# Side-chain swaps in a minibinder against a Terrabacteria endonuclease

The target was an endonuclease from the Terrabacteria group: MKHYVKSNIANARGMRSHMTPWELKLWNGFLRRQSVRFRRQAPLLGFIADFYCAKAKLIIEIDGGGHFDAVQHRYDENRTRVFEQAGIEVLRFTNLDVDTNFDGVCERIESRLLERMEQVWDKR

The starting minibinder was: QNPEEGYLDEEEEPPESQALYAGLDALSHYIGKNLMPKMSLEEQAEAIKKFLALSKAVDDAVEAAE

The two are predicted to dock like this:
Amino acid sequence: MKHYVKSNIANARGMRSHMTPWELKLWNGFLRRQSVRFRRQAPLLGFIADFYCAKAKLIIEIDGGGHFDAVQHRYDENRTRVFEQAGIEVLRFTNLDVDTNFDGVCERIESRLLERMEQVWDKR
Amino acid sequence: QNPEEGYLDEEEEPPESQALYAGLDALSHYIGKNLMPKMSLEEQAEAIKKFLALSKAVDDAVEAAE
């Protein structure tokens, strides 16, 4: 039984409390050290983001690089439309990106953080 | 020394923000499970937009207390 699911059976299969090795590498090697706060495995009203920065309205996801069928593609399109209308940007990287170009991944994230923090809340 | 008042905050507990983020996550879970499926895409986007503003306010409050 998973120790993070205190008595909630409905969460058992979805409660993989451990990040993948690539997510852990990105978190420990970059995201947790940023001056802006990232949350891991952040629930967003029924959607779940691998990493989310509220200040930048930025989601970062690391995909396994497997095949996607038409059903998965349609789910991703609906999610994308909702996030776009909400002003959220989603950066997607593969496990291979993290393994073979970690510095590039980090540079891309930093560039988007800086740009979005100047723009996203200007409409206050 | 009261274990309720000090020791639990230092172990595997998040910082002093534990209650705030737990509340945010509980609210997210309830709305996502029970309300979001009844909404149009436009309504869902508006709800997420407001939830992001709340999430940012929580982050700001936690940072100010640090």
């Amino acid at each position: 039984m998973k120790h993070y699911v205190k008595s909630n059976i409905a969460n058992a299969r979805g409660m993989r409390s451990h990040m993948t090795p690539w997510e852990l590498k990105l978190w420990n090697g970059f995201l947790r050290r940023q001056s802006v706060r990232f949350r891991r495995q952040a629930p967003l009203l029924g959607f779940i983001a691998d990493f989310y920065c509220a200040k930048a309205k930025l989601i970062i996801e690391i995909d396994g690089g497997g095949h996607f069928d038409a059903v998965q593609h349609r789910y991703d399109e609906n999610r994308t439309r909702v996030f776009e209308q909400a002003g959220i940007e989603v950066l997607r990287f593969t496990n291979l990106d993290v393994d073979t170009n970690f510095d590039g991944v980090c540079e891309r994230i930093e560039s988007r953080l800086l740009e979005r923090m100047e723009q996203v809340w200007d409409k206050r | 020394q009261n274990p309720e008042e000090g020791y639990l905050d230092e172990e595997e507990e998040p910082p002093e923000s534990q209650a705030l983020y737990a509340g945010l996550d509980a609210l997210s879970h309830y709305i996502g499970k029970n309300l979001m499926p009844k909404m149009s895409l436009e309504e869902q986007a508006e709800a997420i937009k407001k939830f992001l503003a709340l999430s940012k306010a929580v982050d700001d409050a936690v940072e100010a207390a640090e």

All structures and binding outcomes here were computed, and none was checked by experiment.

## The helical face

Step 1, Y30F/A47L, was predicted to impair binding severely. Binder position 30, in helix 1, made no lasting target contact with either ring, and position 47, in helix 2, only grazed target L45 before and after. Yet the binder shifted, separating its I48 from target F47 and its L52 from target K57. The swapped residues' own contacts did not explain this.

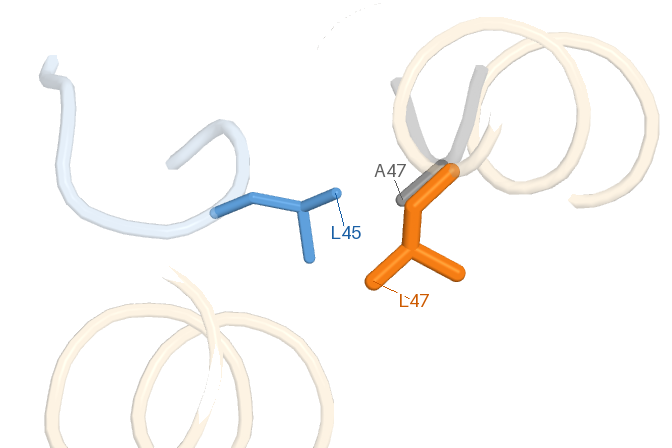
A47L beside target L45, with the old side chain gray, the new one orange and target residues blue. Throughout, dashed lines are the polar contacts of just the one model drawn; only those that persist from model to model count as bonds in the text.

In step 2, L41Y/L52I left predicted binding about the same, so the start remained the incumbent. In helix 2, L41 had rested against target V82; tyrosine also reached R81 and hydrogen-bonded to N78. Isoleucine kept leucine's contacts with target Y52, K57 and I88. The added contacts brought no evident net benefit.

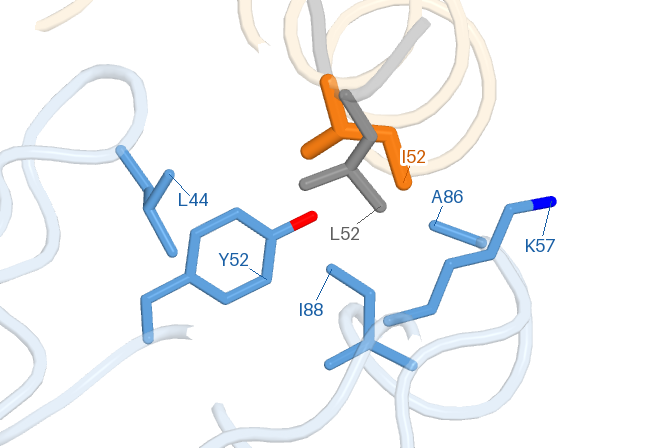
L52I among target Y52, K57 and I88.

Step 3 combined G32A/L41S/D59H and was expected to hurt badly. G32 had lain near target L45 and G46, L41 against V82, and D59 against R37. The variant could not be placed reliably, so crowding at the glycine, lost hydrophobic contact and lost negative charge were only possible causes.

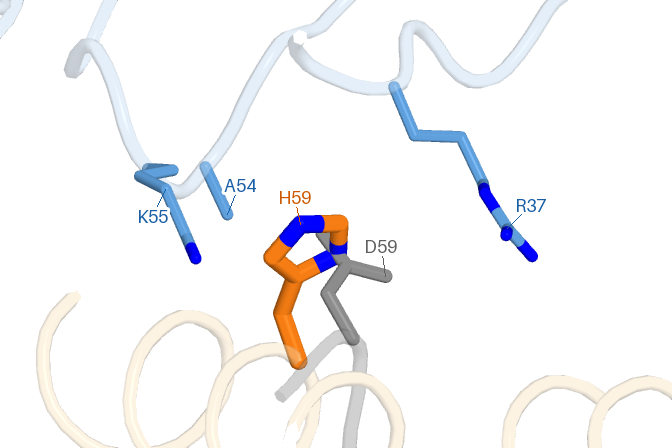
D59H with target R37, A54 and K55.

Y21P, step 4, was predicted to impair binding. The helix 1 tyrosine had hydrogen-bonded to target R37 and leaned on R39, whereas proline held neither. The binder moved, making some contacts elsewhere, but its D25 lost a salt bridge to target R39 and its S28 lost a hydrogen bond to the P43 backbone. Both the missing ring and proline's tendency to distort helices may have contributed.

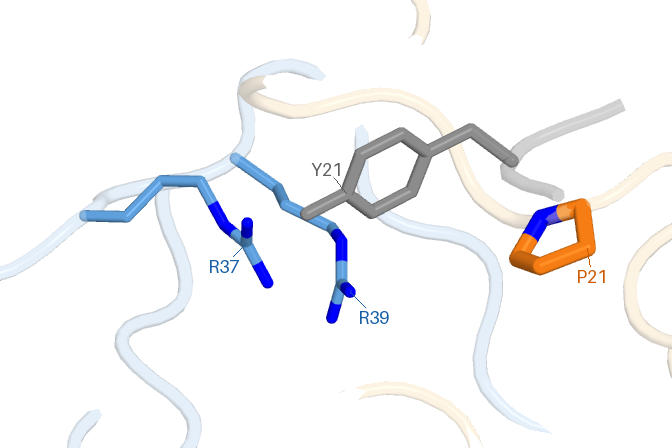
Y21P beside target R37 and R39.

## Helix 2 and the region around target K55

Step 5, K56R, was expected to make little difference. Although the binder shifted, arginine lay against target K55 and W121 as lysine had, keeping a positive charge beside a target lysine.

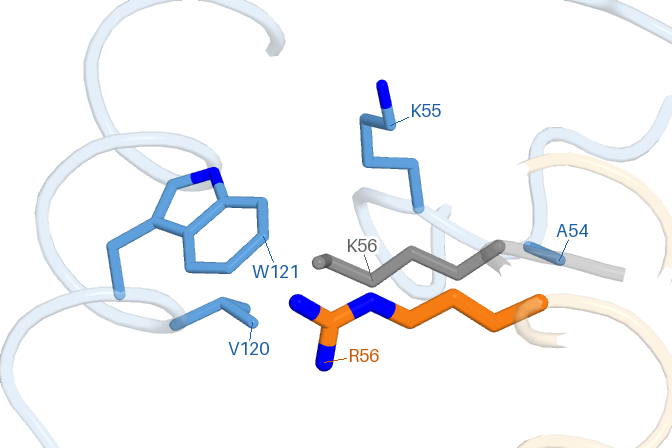
K56R near target K55 and W121.

With K56E/E63K/E66Q in step 6, binding was predicted to improve, and this variant became the incumbent. E56 stayed against target K55 but left W121. Binder position 63 exchanged a faint contact with target R37 for one with S35, and the terminal Q66 gave up glutamate's salt bridge to R37. An acid beside K55 plausibly suited the site better than a base, though no salt bridge appeared there and no swap was tested alone.

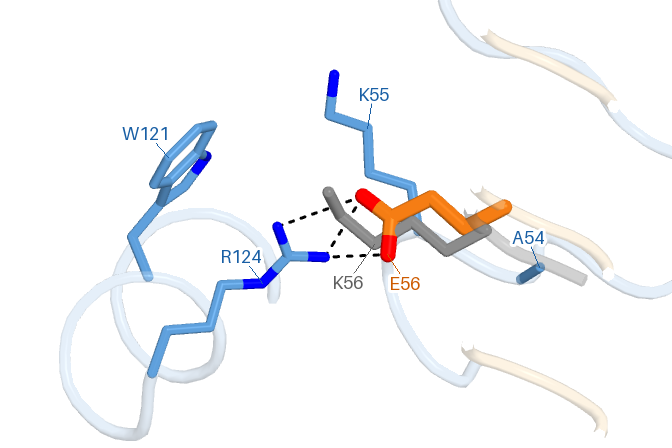
K56E with target A54, K55 and W121.

Step 7, L52N, was expected to help and was carried forward. Leucine had nestled against target Y52, A54 and I88. Asparagine still touched I88, while hydrogen-bonding to target Y52 and the A54 backbone. As the binder resettled, its I48 reached target L44 and its E56 formed a salt bridge with K55, although its S55 lost a hydrogen bond to target Y52. A site that accepted leucine apparently preferred a short amide able to satisfy its polar groups.

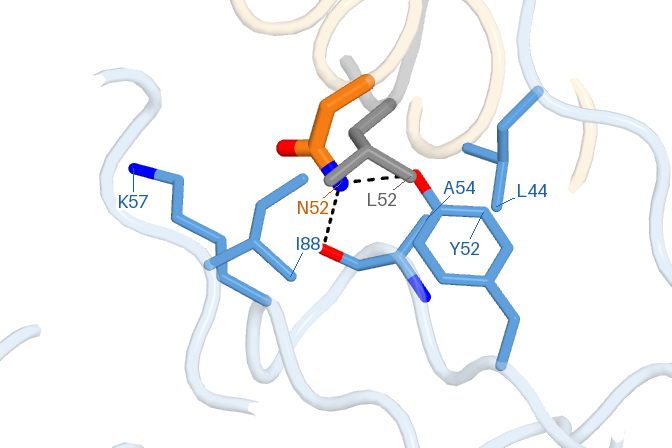
L52N among target Y52, A54 and I88.

A45Q/D59L followed in step 8 and was predicted to impair binding greatly. A45 had fitted against target V82, Q85 and A86, and D59 against R37. No dependable model of the complex emerged. Glutamine may have been too large for alanine's space, or leucine a poor neighbor for arginine.

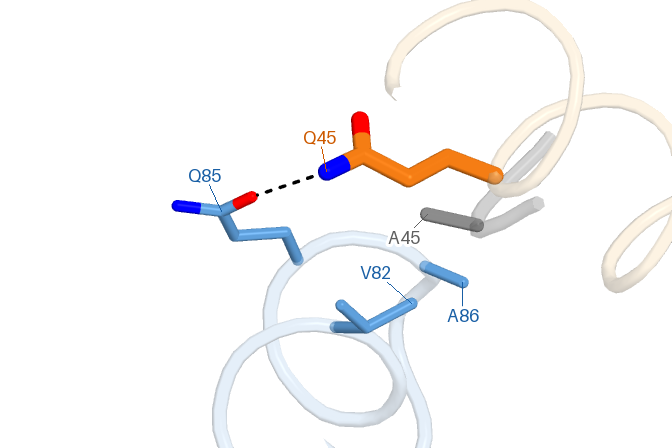
A45Q facing target V82, Q85 and A86.

## The N-terminal loop and the central contacts

Step 9 introduced E13L/D60E, which was predicted to improve binding and became the incumbent. In the binder's N-terminal loop, E13 had lacked a stable partner, and leucine merely brushed target R37. In helix 2, E60 kept aspartate's salt bridge to target K55.

Larger changes came elsewhere as the binder repositioned. Its Y7 settled against target W27 and R32 and hydrogen-bonded to the backbone of target L31, while E56 lost its salt bridge and D59 left target R37. The loop's engagement may explain the gain, but neither swap could be credited separately.

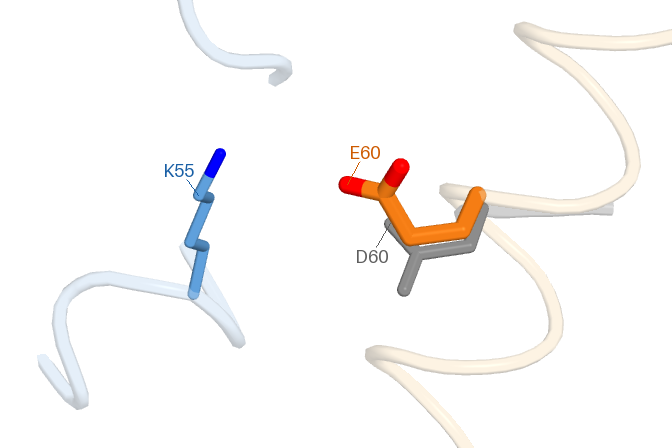
D60E beside target K55.

F51R/N52E, step 10, was expected to hurt considerably. Arginine retained phenylalanine's contacts with target L44 and L45 and hydrogen-bonded to the P43 backbone, but brought positive charge close to target R39. E52 kept the bond to target Y52 and touched I88, yet lost the bond to A54. Binder Y7 also left target W27. Repulsion and the missing backbone bond were both plausible costs.

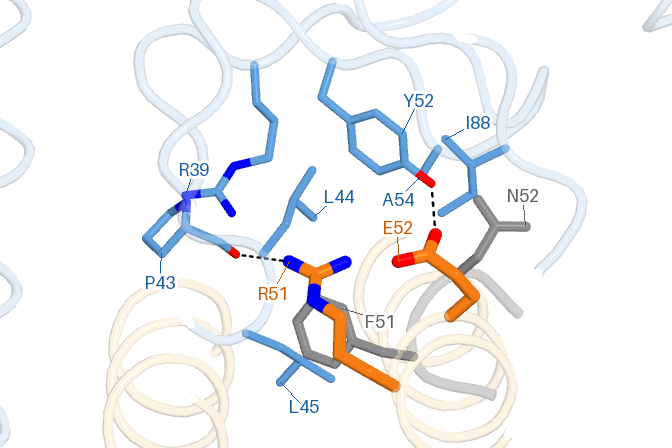
F51R and N52E with target R39, P43, L44, L45, Y52 and A54.

In step 11, D9F/Y21A was predicted to impair binding sharply. Loop residue 9 traded a salt bridge with target R32 for contact with W27 and R40. Alanine at 21 lost tyrosine's hold on target R37 and scarcely reached R39, and binder Y7 and L8 lost hydrogen bonds too. Together with step 4, this suggested that the Y21 side chain mattered, though D9F may have shared the blame.

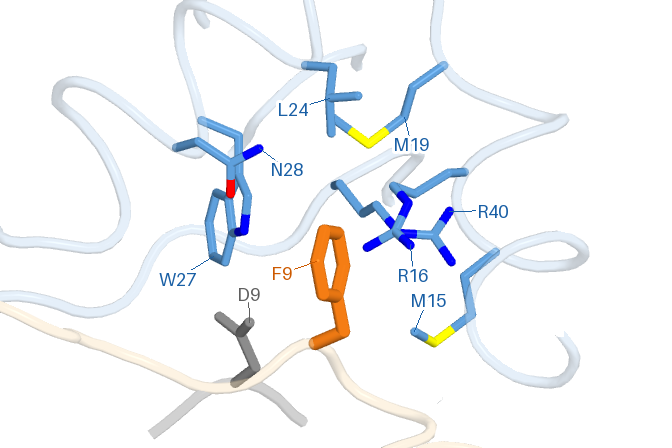
D9F near target W27 and R40.

Step 12, D9W/N52I, was expected to hurt. Tryptophan spread across target R16, M19, L24, W27 and R40 but surrendered the R32 salt bridge, and the loop's hydrogen bonds rearranged. Isoleucine touched target Y52, K57 and I88 without asparagine's hydrogen bonds. More nonpolar contact apparently failed to repay the lost polar pairings.

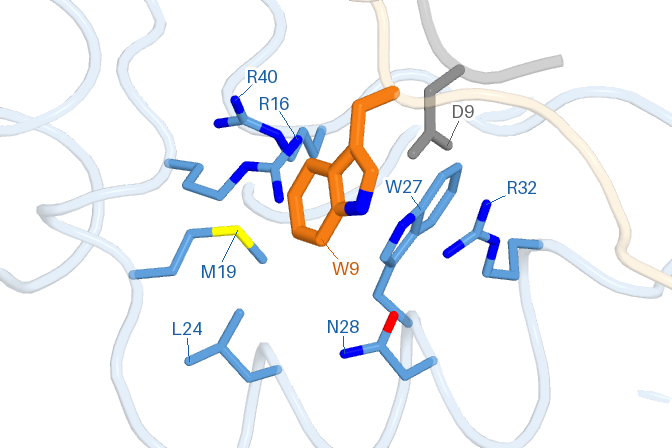
D9W among target R16, M19, L24, W27 and R40.

For L24D/N52L in step 13, the prediction was impaired binding. Helix 1 position 24 went from skimming target R39 to forming a salt bridge with it. The restored leucine lay against target Y52, A54, K57 and I88, but its side chain could not hydrogen-bond, and binder Y7 slipped off target W27. Given step 7, losing asparagine was the likelier cause.

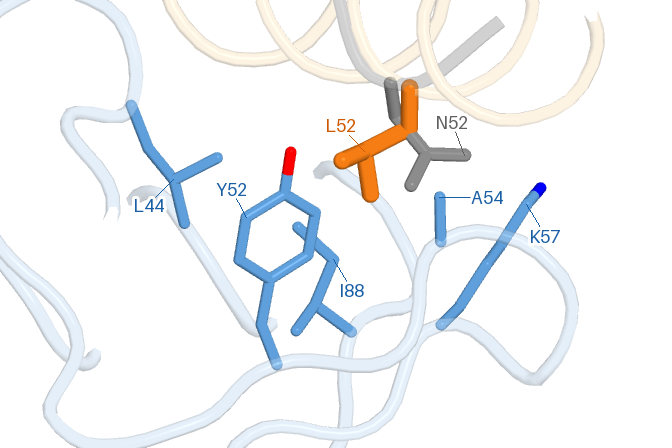
N52L among target Y52, A54, K57 and I88.

## The edges of the interface

Step 14, L41A, was expected neither to help nor to hurt appreciably, and the incumbent stayed. Leucine had covered target R81 and V82, while alanine only grazed V82 and Q85. Binder Q44 and I48 also lost some contacts, so bulk at position 41 seemed dispensable despite the thinner packing.

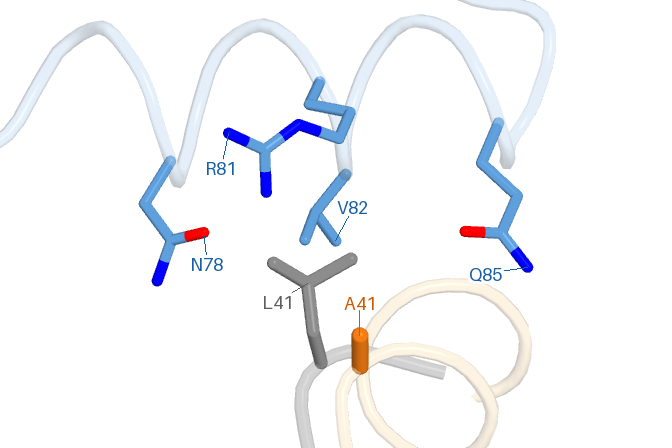
L41A near target R81, V82 and Q85.

Y7E/G32V, step 15, was predicted to impair binding drastically. Y7 had lain among target W27, R32, Q34, V36 and R37, hydrogen-bonding to the target backbone at L31 and F38. Binder G32 had sat just beside target L45 and G46. The variant had no trustworthy placement. Losing the ring could have released the loop, or valine could have crowded the target; both variants that enlarged G32 fared very poorly, though neither isolated it.

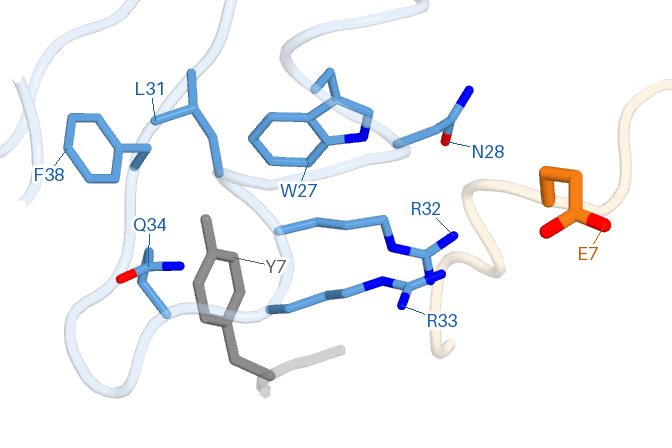
Y7E, overlaid on the incumbent's pose, with target W27, L31, R32, Q34 and F38.

Step 16, I31Y/E42Q/A47L, left predicted binding essentially unchanged and was not kept. Binder position 31 loosened its contact with target L45 while position 47 tightened its own, perhaps in compensation. Position 42 stayed marginal to target Q85, and the loop's contacts rearranged. A47L, also part of step 1, was therefore tolerable in this setting.

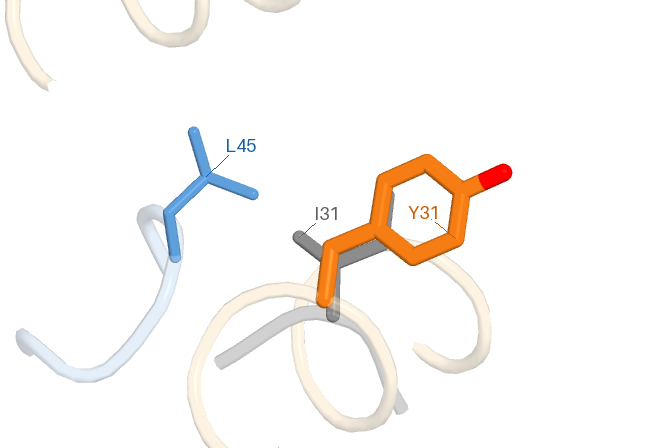
I31Y beside target L45.

## The whole interface

The best design came from step 9 and carried E13L/L52N/K56E/D60E/E63K/E66Q. It was predicted to bind far better than the start, with a confidently modelled interface.

Its sequence was: QNPEEGYLDEEELPPESQALYAGLDALSHYIGKNLMPKMSLEEQAEAIKKFNALSEAVDEAVKAAQ

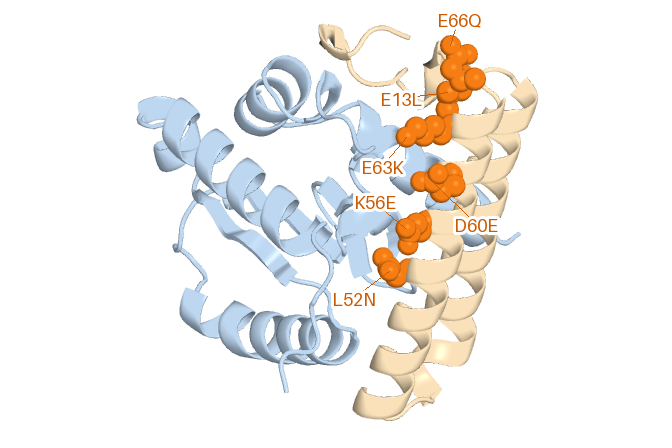
The final complex, with the target pale blue, the binder pale orange and side chains that differ from the start as orange spheres.

The predictions favored a hydrophobic center, with binder I31, M36, I48 and F51 gathered around target L45 and a small A45 against target V82, Q85 and A86. Around it, they favored specific hydrogen bonds: binder N52 to target Y52 and the A54 backbone, Y21 to target R37, and Y7 and S28 to the target backbone. Single swaps supported N52 and Y21 most directly. Acidic side chains matched the target's basic rim, with binder D9 at R32, E10 and D25 at R39, E11 at R40, and E56 and E60 at K55.

Binder position 41 was permissive. The predictions disfavored proline at 21 and, on the less certain evidence of combined swaps, added bulk at 32 or 45, positive charge at 51, and replacement of Y7, D9 or D59.